# Side-chain swaps in a nanobody against a DUF1801 protein

The target is a DUF1801 domain-containing protein from Flavobacteriales.

Target sequence: MHILHELILKIMPDAQLWFLDGKNNEGKIISNPNIGYGLLNLHYTGGKTKAFYQIGMSANTGGISLYIMGIKDKAYLAQTFARQLGKANVSGYCIHFKSLKDLNMTVLEEIIRFGSGPK

Starting nanobody, numbered sequentially along the chain: QVQLVESGGGLVQAGGSLRLSCAASGRIPSNFAYGWFRQAQGKEREFVATIRSIGGRTYYTNSVKGRFTISRDDATNTVYLQMNSLKPEDTAIYYCAALSPYSGGFVYLDIFYLYWGQGTQVTVSS

This is the structural model for those sequences.
Amino acid sequence: MHILHELILKIMPDAQLWFLDGKNNEGKIISNPNIGYGLLNLHYTGGKTKAFYQIGMSANTGGISLYIMGIKDKAYLAQTFARQLGKANVSGYCIHFKSLKDLNMTVLEEIIRFGSGPK
Amino acid sequence: QVQLVESGGGLVQAGGSLRLSCAASGRIPSNFAYGWFRQAQGKEREFVATIRSIGGRTYYTNSVKGRFTISRDDATNTVYLQMNSLKPEDTAIYYCAALSPYSGGFVYLDIFYLYWGQGTQVTVSS
């Protein structure tokens, strides 16, 4: 978590930070806690938008999930990066891995740079 | 390719019950969660319920708590939504959707759902 956080901040030094504790207004846990980086507008049907992070991450008992938001083609991450990334599960916007030691760090950095830019 | 097919919709009087089914075809890993969303005419699609694979944890939007029950049968790859005490405001097209286990628990955000059905109409008359 700390090493990945520092890598993201190196690539996105001016990014807006998000700290989501996973609780609703009633204090009930409704998602995993997550940290977000940057800002984008998610586009919904009917032309509506919602502010959200560009890159997010969370931890669970199975490892770390990295979220690359705003991708138009849900197959893009898997098709472009999965073969080269190392020991990870890549599906949709999500990259899941147990340890950074299992990853090609050059490819991971490319993914974060992709996620930080226009999509 | 993966396909989700909803059935069980129809016309029902207020106070009545319906059971929706969602059958998965193709291969969806057993650790995916399944959810139901609905869209009333002229309104945005909204979260209704989700059931996760591990632990069977369920999530509901507030307006359906106590009335709707989501369940799954992994032997038949089928997800159910039991809808009791139906109200006219429950009238909508109901969609089944599948959520990757890697989503961080974002069960209420439709953008994280990878696979979607075509929907089944539920109409509740007064």
């Amino acid at each position: 978590m700390h090493i990945l956080h520092e890598l993201i901040l190196k690539i996105m030094p001016d990014a807006q930070l998000w700290f989501l504790d996973g609780k609703n207004n009633e204090g009930k846990i409704i998602s995993n806690p997550n940290i977000g980086y940057g800002l984008l507008n998610l586009h919904y049907t009917g032309g509506k938008t919602k502010a959200f992070y560009q890159i997010g991450m969370s931890a669970n008992t199975g490892g770390i999930s990295l979220y690359i938001m705003g991708i138009k083609d849900k197959a893009y991450l898997a098709q472009t990066f999965a073969r080269q990334l190392g020991k990870a599960n890549v599906s949709g916007y999500c990259i899941h891995f147990k340890s950074l030691k299992d990853l090609n760090m050059t490819v991971l950095e490319e993914i974060i740079r992709f996620g930080s830019g226009p999509k | 390719q993966v396909q989700l097919v909803e059935s069980g919709g129809g016309l029902v009087q207020a106070g009545g019950s319906l059971r929706l089914s969602c059958a998965a075809s193709g291969r969806i890993p057993s650790n995916f969660a399944y959810g139901w969303f609905r869209q009333a005419q002229g309104k945005e699609r909204e979260f209704v319920a989700t059931i996760r694979s591990i632990g069977g944890r369920t999530y509901y939007t507030n307006s359906v708590k106590g009335r709707f029950t989501i369940s799954r049968d992994d032997a038949t790859n089928t997800v159910y939504l039991q809808m009791n005490s139906l109200k006219p405001e429950d009238t909508a097209i109901y969609y089944c959707a599948a959520l990757s286990p890697y989503s961080g628990g974002f069960v209420y955000l439709d953008i994280f759902y990878l696979y979607w059905g075509q929907g089944t109409q539920v109409t509740v008359s007064s």

All structures and binding outcomes here are computed predictions, not measurements.

## S103L

Swapping serine for leucine at position 103, in the binder's CDR3 loop, is predicted to diminish binding. S103 makes a backbone hydrogen bond to target Y67, whereas the leucine variant cannot be placed reliably on the target. The site may suit only a small side chain. The starting design remains the reference, the best design so far.

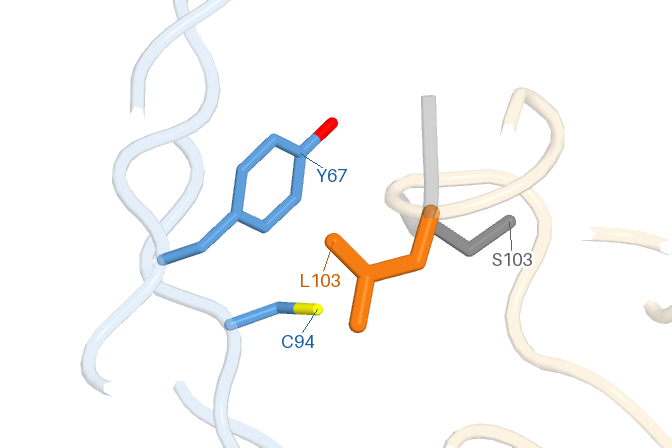
S103L overlaid on the reference pose near target Y67 and C94, with the old side chain gray, the new one orange and target residues blue. Throughout, dashed lines are the polar contacts of just the one model drawn; a bond that most other predictions lack is treated as absent in the text.

## G105K

With G105K in CDR3, predicted affinity decreases sharply. The glycine only grazes target I30, S31 and N32, and with lysine no convincing complex emerges. A long, positively charged side chain may be a poor match for this spot.

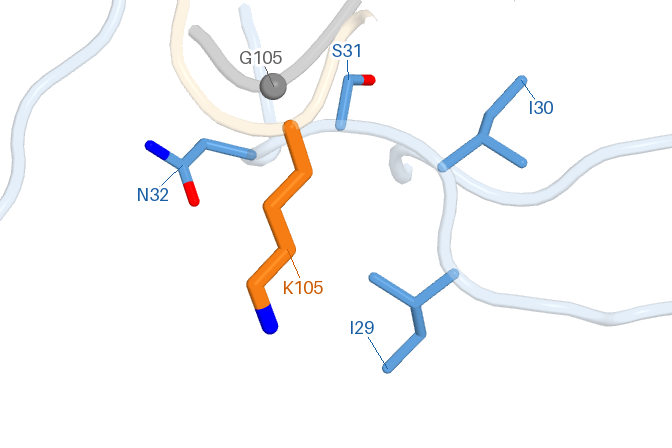
G105K beside target I30, S31 and N32.

## V107R

The CDR3 swap V107R is expected to help, and the variant becomes the reference. Neither valine nor arginine holds a consistent contact with the target, so direct interactions do not explain the gain. Binder I111 does gain packing against target M69, which suggests an indirect effect on how the loop sits.

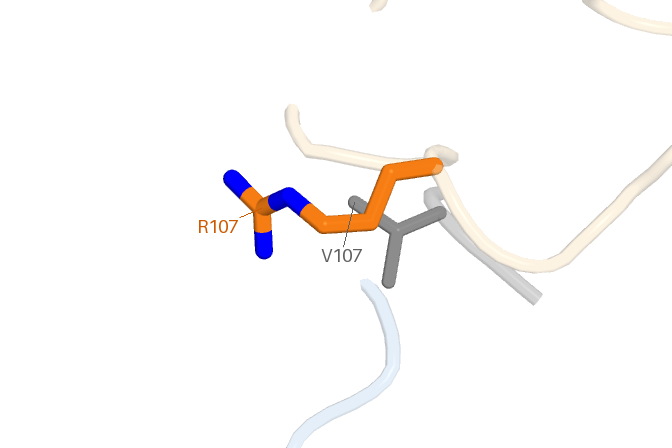
V107R, with no target residue close enough to draw.

## G105Y

A tyrosine at CDR3 position 105 makes the nanobody less likely to bind, by the model. Unlike glycine, it packs against target I30, S31 and N32, and its backbone hydrogen-bonds to that of S31. Binder F112 and L114 also gain contacts.

However, backbone hydrogen bonds disappear between binder G104 and target N32, and between binder Y113 and target K74. Making room for the ring may cost more than the new contacts return.

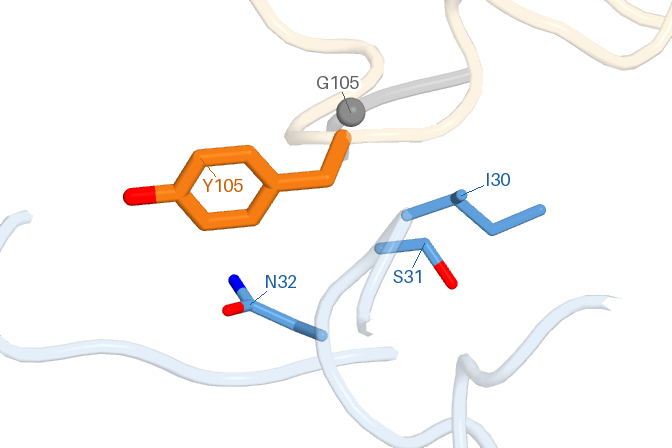
G105Y with target I30, S31 and N32.

## S100L and I111F

Together, the CDR3 swaps S100L and I111F are predicted to destabilize the complex severely. In the reference, S100 hydrogen-bonds to target S91, and I111 rests against target L42 and M69. The variant has no dependable binding arrangement. Leucine lacks serine's hydroxyl and phenylalanine may crowd the hydrophobic patch, so either could be responsible.

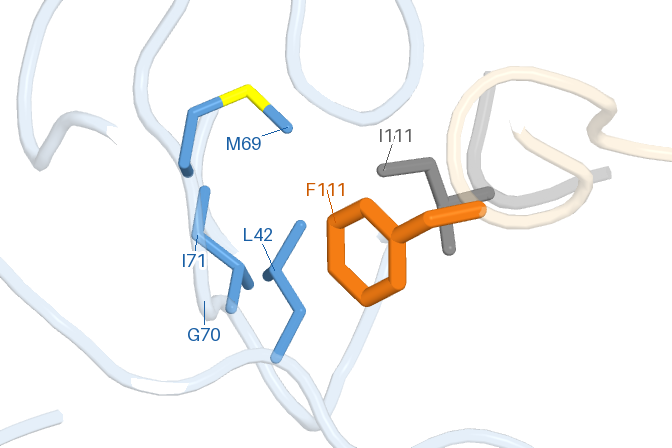
I111F near target L42, M69, G70 and I71.

## G104T and G105P

Replacing the adjacent CDR3 glycines through G104T and G105P is expected to hurt greatly. G104 makes backbone hydrogen bonds to target N32 and Y67, while threonine merely brushes target I30. Proline gains packing and a backbone hydrogen bond at target S31, but binder F106, Y108 and I111 each lose packing. Both new residues restrict the backbone more than glycine does, which may distort the loop.

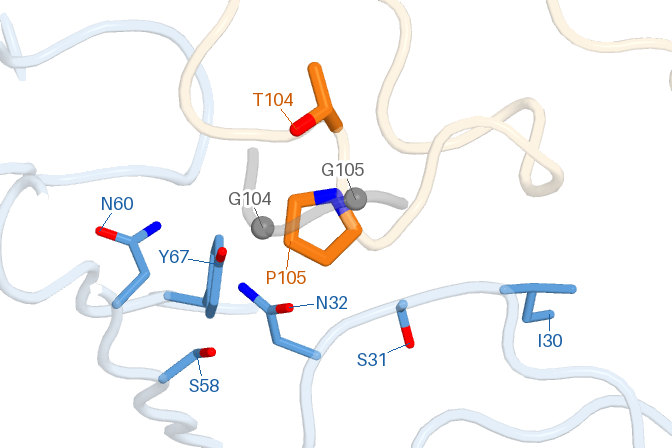
G104T and G105P with target I30, S31, N32 and Y67.

## L114Y

Predicted affinity decreases with L114Y, near the end of CDR3. Leucine lies against target S91. Tyrosine instead contacts target K74, G92 and Y93 and hydrogen-bonds to the K74 backbone, while binder F112 gains packing on target F52. These contacts do not account for the decline, a reminder that a busier interface need not be a better one.

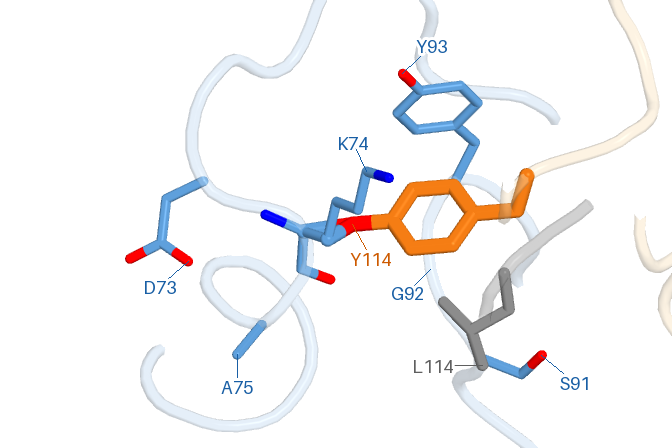
L114Y among target K74, S91, G92 and Y93.

## Y102F, F112T and L114F

The variant combining Y102F, F112T and L114F in CDR3 is far less likely to bind, by the model. In the reference, Y102 packs against target N89 and H96, F112 against target Y67 and M69, and L114 against target S91. After the swaps, the nanobody's placement is uncertain. Losing the ring at 112 is a plausible cause, though the three effects cannot be separated.

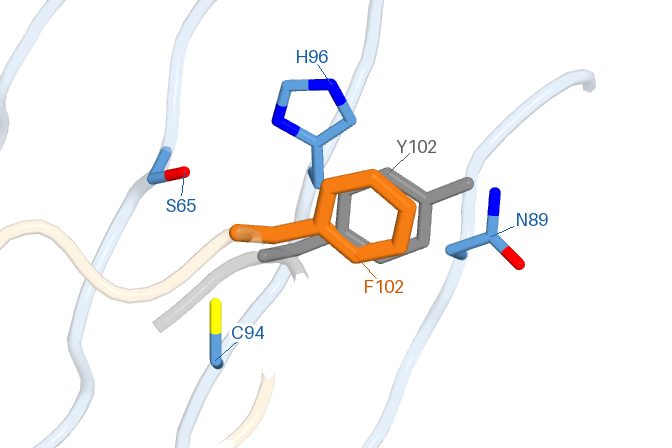
Y102F with target S65, N89, C94 and H96.

## L109M

L109M, also in CDR3, is predicted to boost binding and joins V107R in the reference. Leucine has no lasting target contact, while methionine lightly touches target L42, K50 and F52. Its flexible, unbranched chain may reach this largely hydrophobic patch more easily. The gain comes even though binder framework residue E44 loses its packing against target K48.

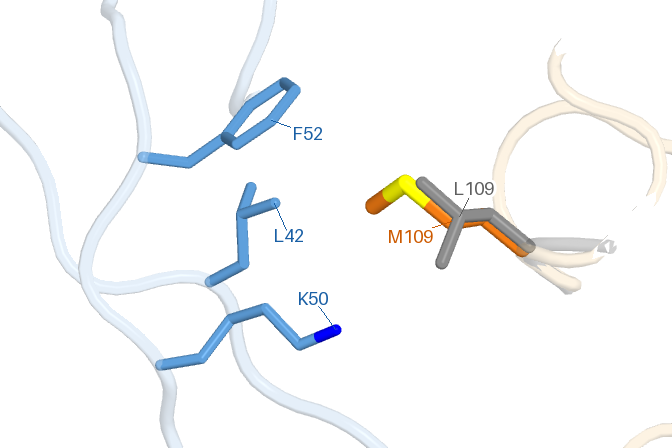
L109M beside target L42, K50 and F52.

## G104Y, D110Y and F112K

Making G104Y, D110Y and F112K together in CDR3 is predicted to diminish binding greatly. Beforehand, G104 bonds through its backbone to target N32 and Y67, D110 skims target K74, and F112 sits against target Y67 and M69. The variant yields no trustworthy pose. A charge on that hydrophobic surface could be costly, as could the bulk of two new rings.

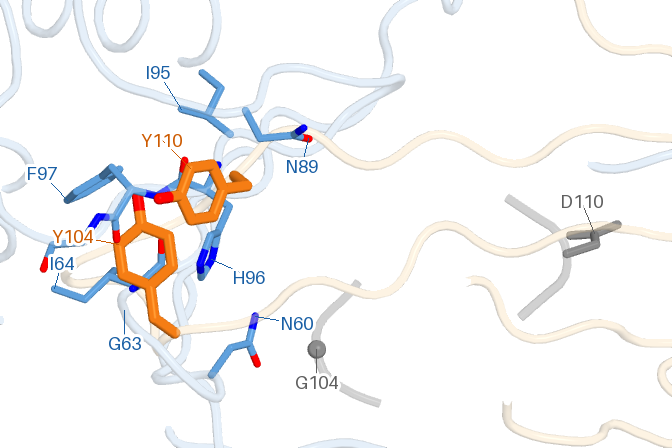
G104Y and D110Y overlaid on the reference pose, with target residues including N60, N89 and H96.

## G105Q, D110E and I111V

The CDR3 swaps G105Q, D110E and I111V are predicted to stabilize the complex, and all three enter the reference. Where glycine hardly met the target, Q105 packs against target S31 and hydrogen-bonds to N34, S58 and Y67. Its neutral, flexible amide can both donate and accept hydrogen bonds, which may suit this polar site better than lysine, tyrosine or proline.

E110, one carbon longer than aspartate, trades a faint contact with target K74 for packing on target Y44 and hydrogen bonds to the side chain and backbone of T45. V111 keeps isoleucine's contact with target L42, exchanges M69 and Y93 for Y44, and adds a backbone hydrogen bond to K74.

In the binder's framework, E44 forms a salt bridge with target K48, and R45 hydrogen-bonds to target T45. Binder Y102 and G104 lose backbone hydrogen bonds. The interface rearranges broadly, so no single swap can take the credit.

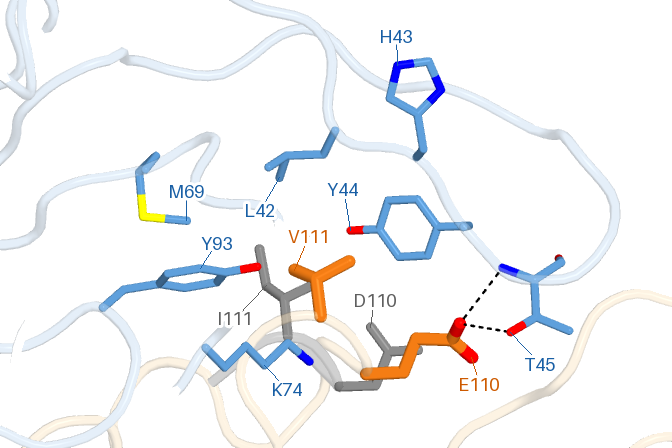
D110E and I111V with target L42, Y44, T45, M69 and K74.

## G56S

G56S, in CDR2, leaves predicted affinity about the same, so the reference does not change. Neither glycine nor serine engages the target steadily, consistent with a neutral swap.

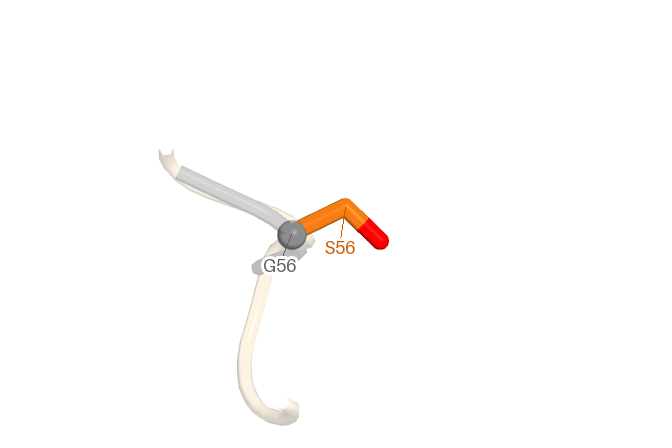
G56S, with no target residue near enough to show.

## S103Y

Tyrosine at CDR3 position 103 is expected to hurt substantially. In the current reference, serine only brushes target Y67 and C94. Tyrosine packs against both and hydrogen-bonds to the target backbone at S91, Y93 and C94.

Meanwhile, binder F112 loses its packing on target Y67, and binder L114 its packing on target K74 and G92. The ring may displace these neighbors. Taken with S103L, this suggests that position 103 should stay small.

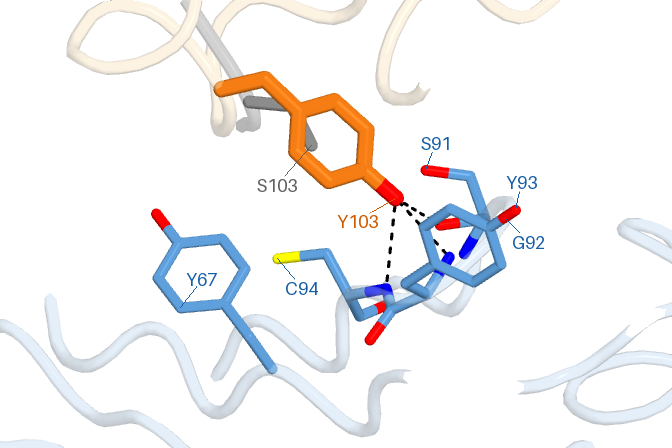
S103Y with target Y67, S91, G92, Y93 and C94.

## A33L and G56S

Predicted affinity increases when A33L in CDR1 accompanies G56S in CDR2, and both are carried forward. Neither position has a stable target contact before or after, although binder R107 gains a hydrogen bond to the backbone of target I30. Because G56S alone makes little difference on the same reference, the gain probably comes from A33L or from the pairing. The leucine might support CDR3 from within the nanobody.

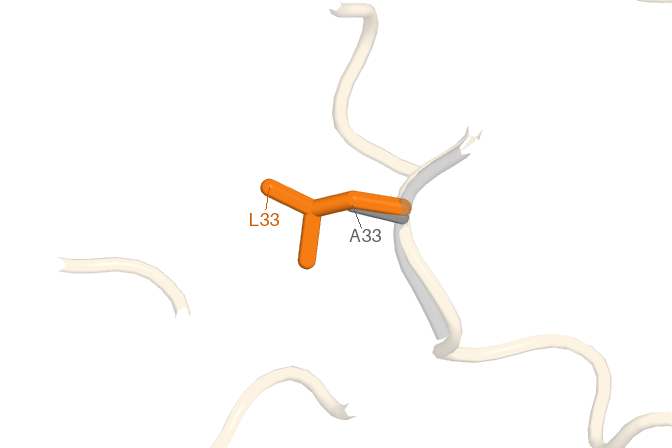
A33L, with no target residue within drawing distance.

## E110F and F112I

With E110F and F112I in CDR3, the nanobody is much less likely to bind, by the model. E110 engages target Y44 and T45, and F112 packs among target F52, Y67, M69 and Y93. The variant cannot be positioned with confidence. Phenylalanine cannot reproduce glutamate's side-chain hydrogen bonds, and isoleucine lacks a broad aromatic face, so both swaps may contribute.

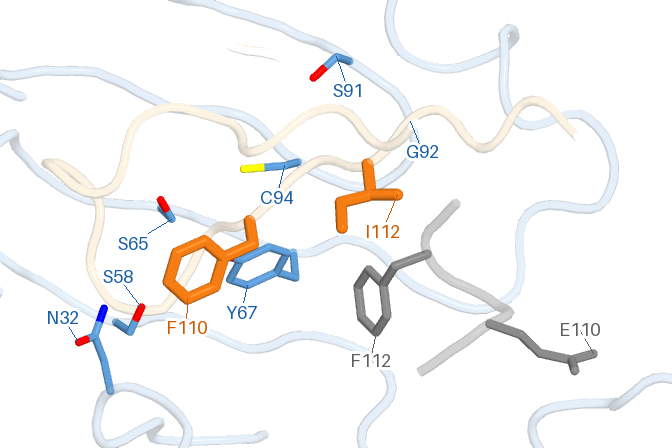
E110F and F112I overlaid on the reference pose, with target residues including N32, Y67 and S91.

## The final design

The best design carries A33L, G56S, G105Q, V107R, L109M, D110E and I111V. By the model, it is far more likely to bind than the starting nanobody, and its interface is predicted with confidence.

Final sequence: QVQLVESGGGLVQAGGSLRLSCAASGRIPSNFLYGWFRQAQGKEREFVATIRSIGSRTYYTNSVKGRFTISRDDATNTVYLQMNSLKPEDTAIYYCAALSPYSGQFRYMEVFYLYWGQGTQVTVSS

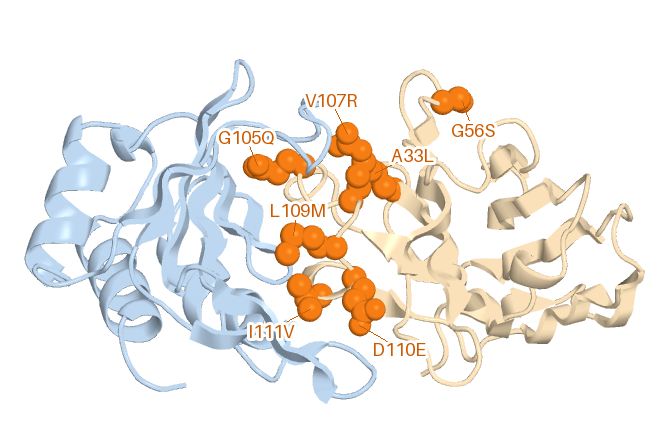
The final complex, with the target pale blue, the binder pale orange and side chains that differ from the start as orange spheres.

## What this target wants from a binder

The predictions favor an interface carried by CDR3. Its hydrophobic center has an aromatic F112 against target F52, Y67, M69 and Y93, joined by binder F106. Around it are modest aliphatic side chains: M109 on target F52, V111 on target L42 and Y44, and L114 on target K74 and G92.

Polar contacts complete the site. The model favors a neutral amide at 105 facing target N34, S58 and Y67, and a glutamate at 110 reaching target T45, though these arrive together with V111. Binder S100 and Y102 hydrogen-bond to target S91 and N89 respectively, while framework E44 and R45 meet target K48 and T45.

The predictions disfavor bulk at binder position 103, lysine or tyrosine at 105, and tyrosine at 114. Replacing F112 or G104, or putting a ring at 110 or 111, also looks risky, although that evidence comes only from combined swaps. Overall, they favor side chains that fit the whole loop over those that simply add contacts of their own.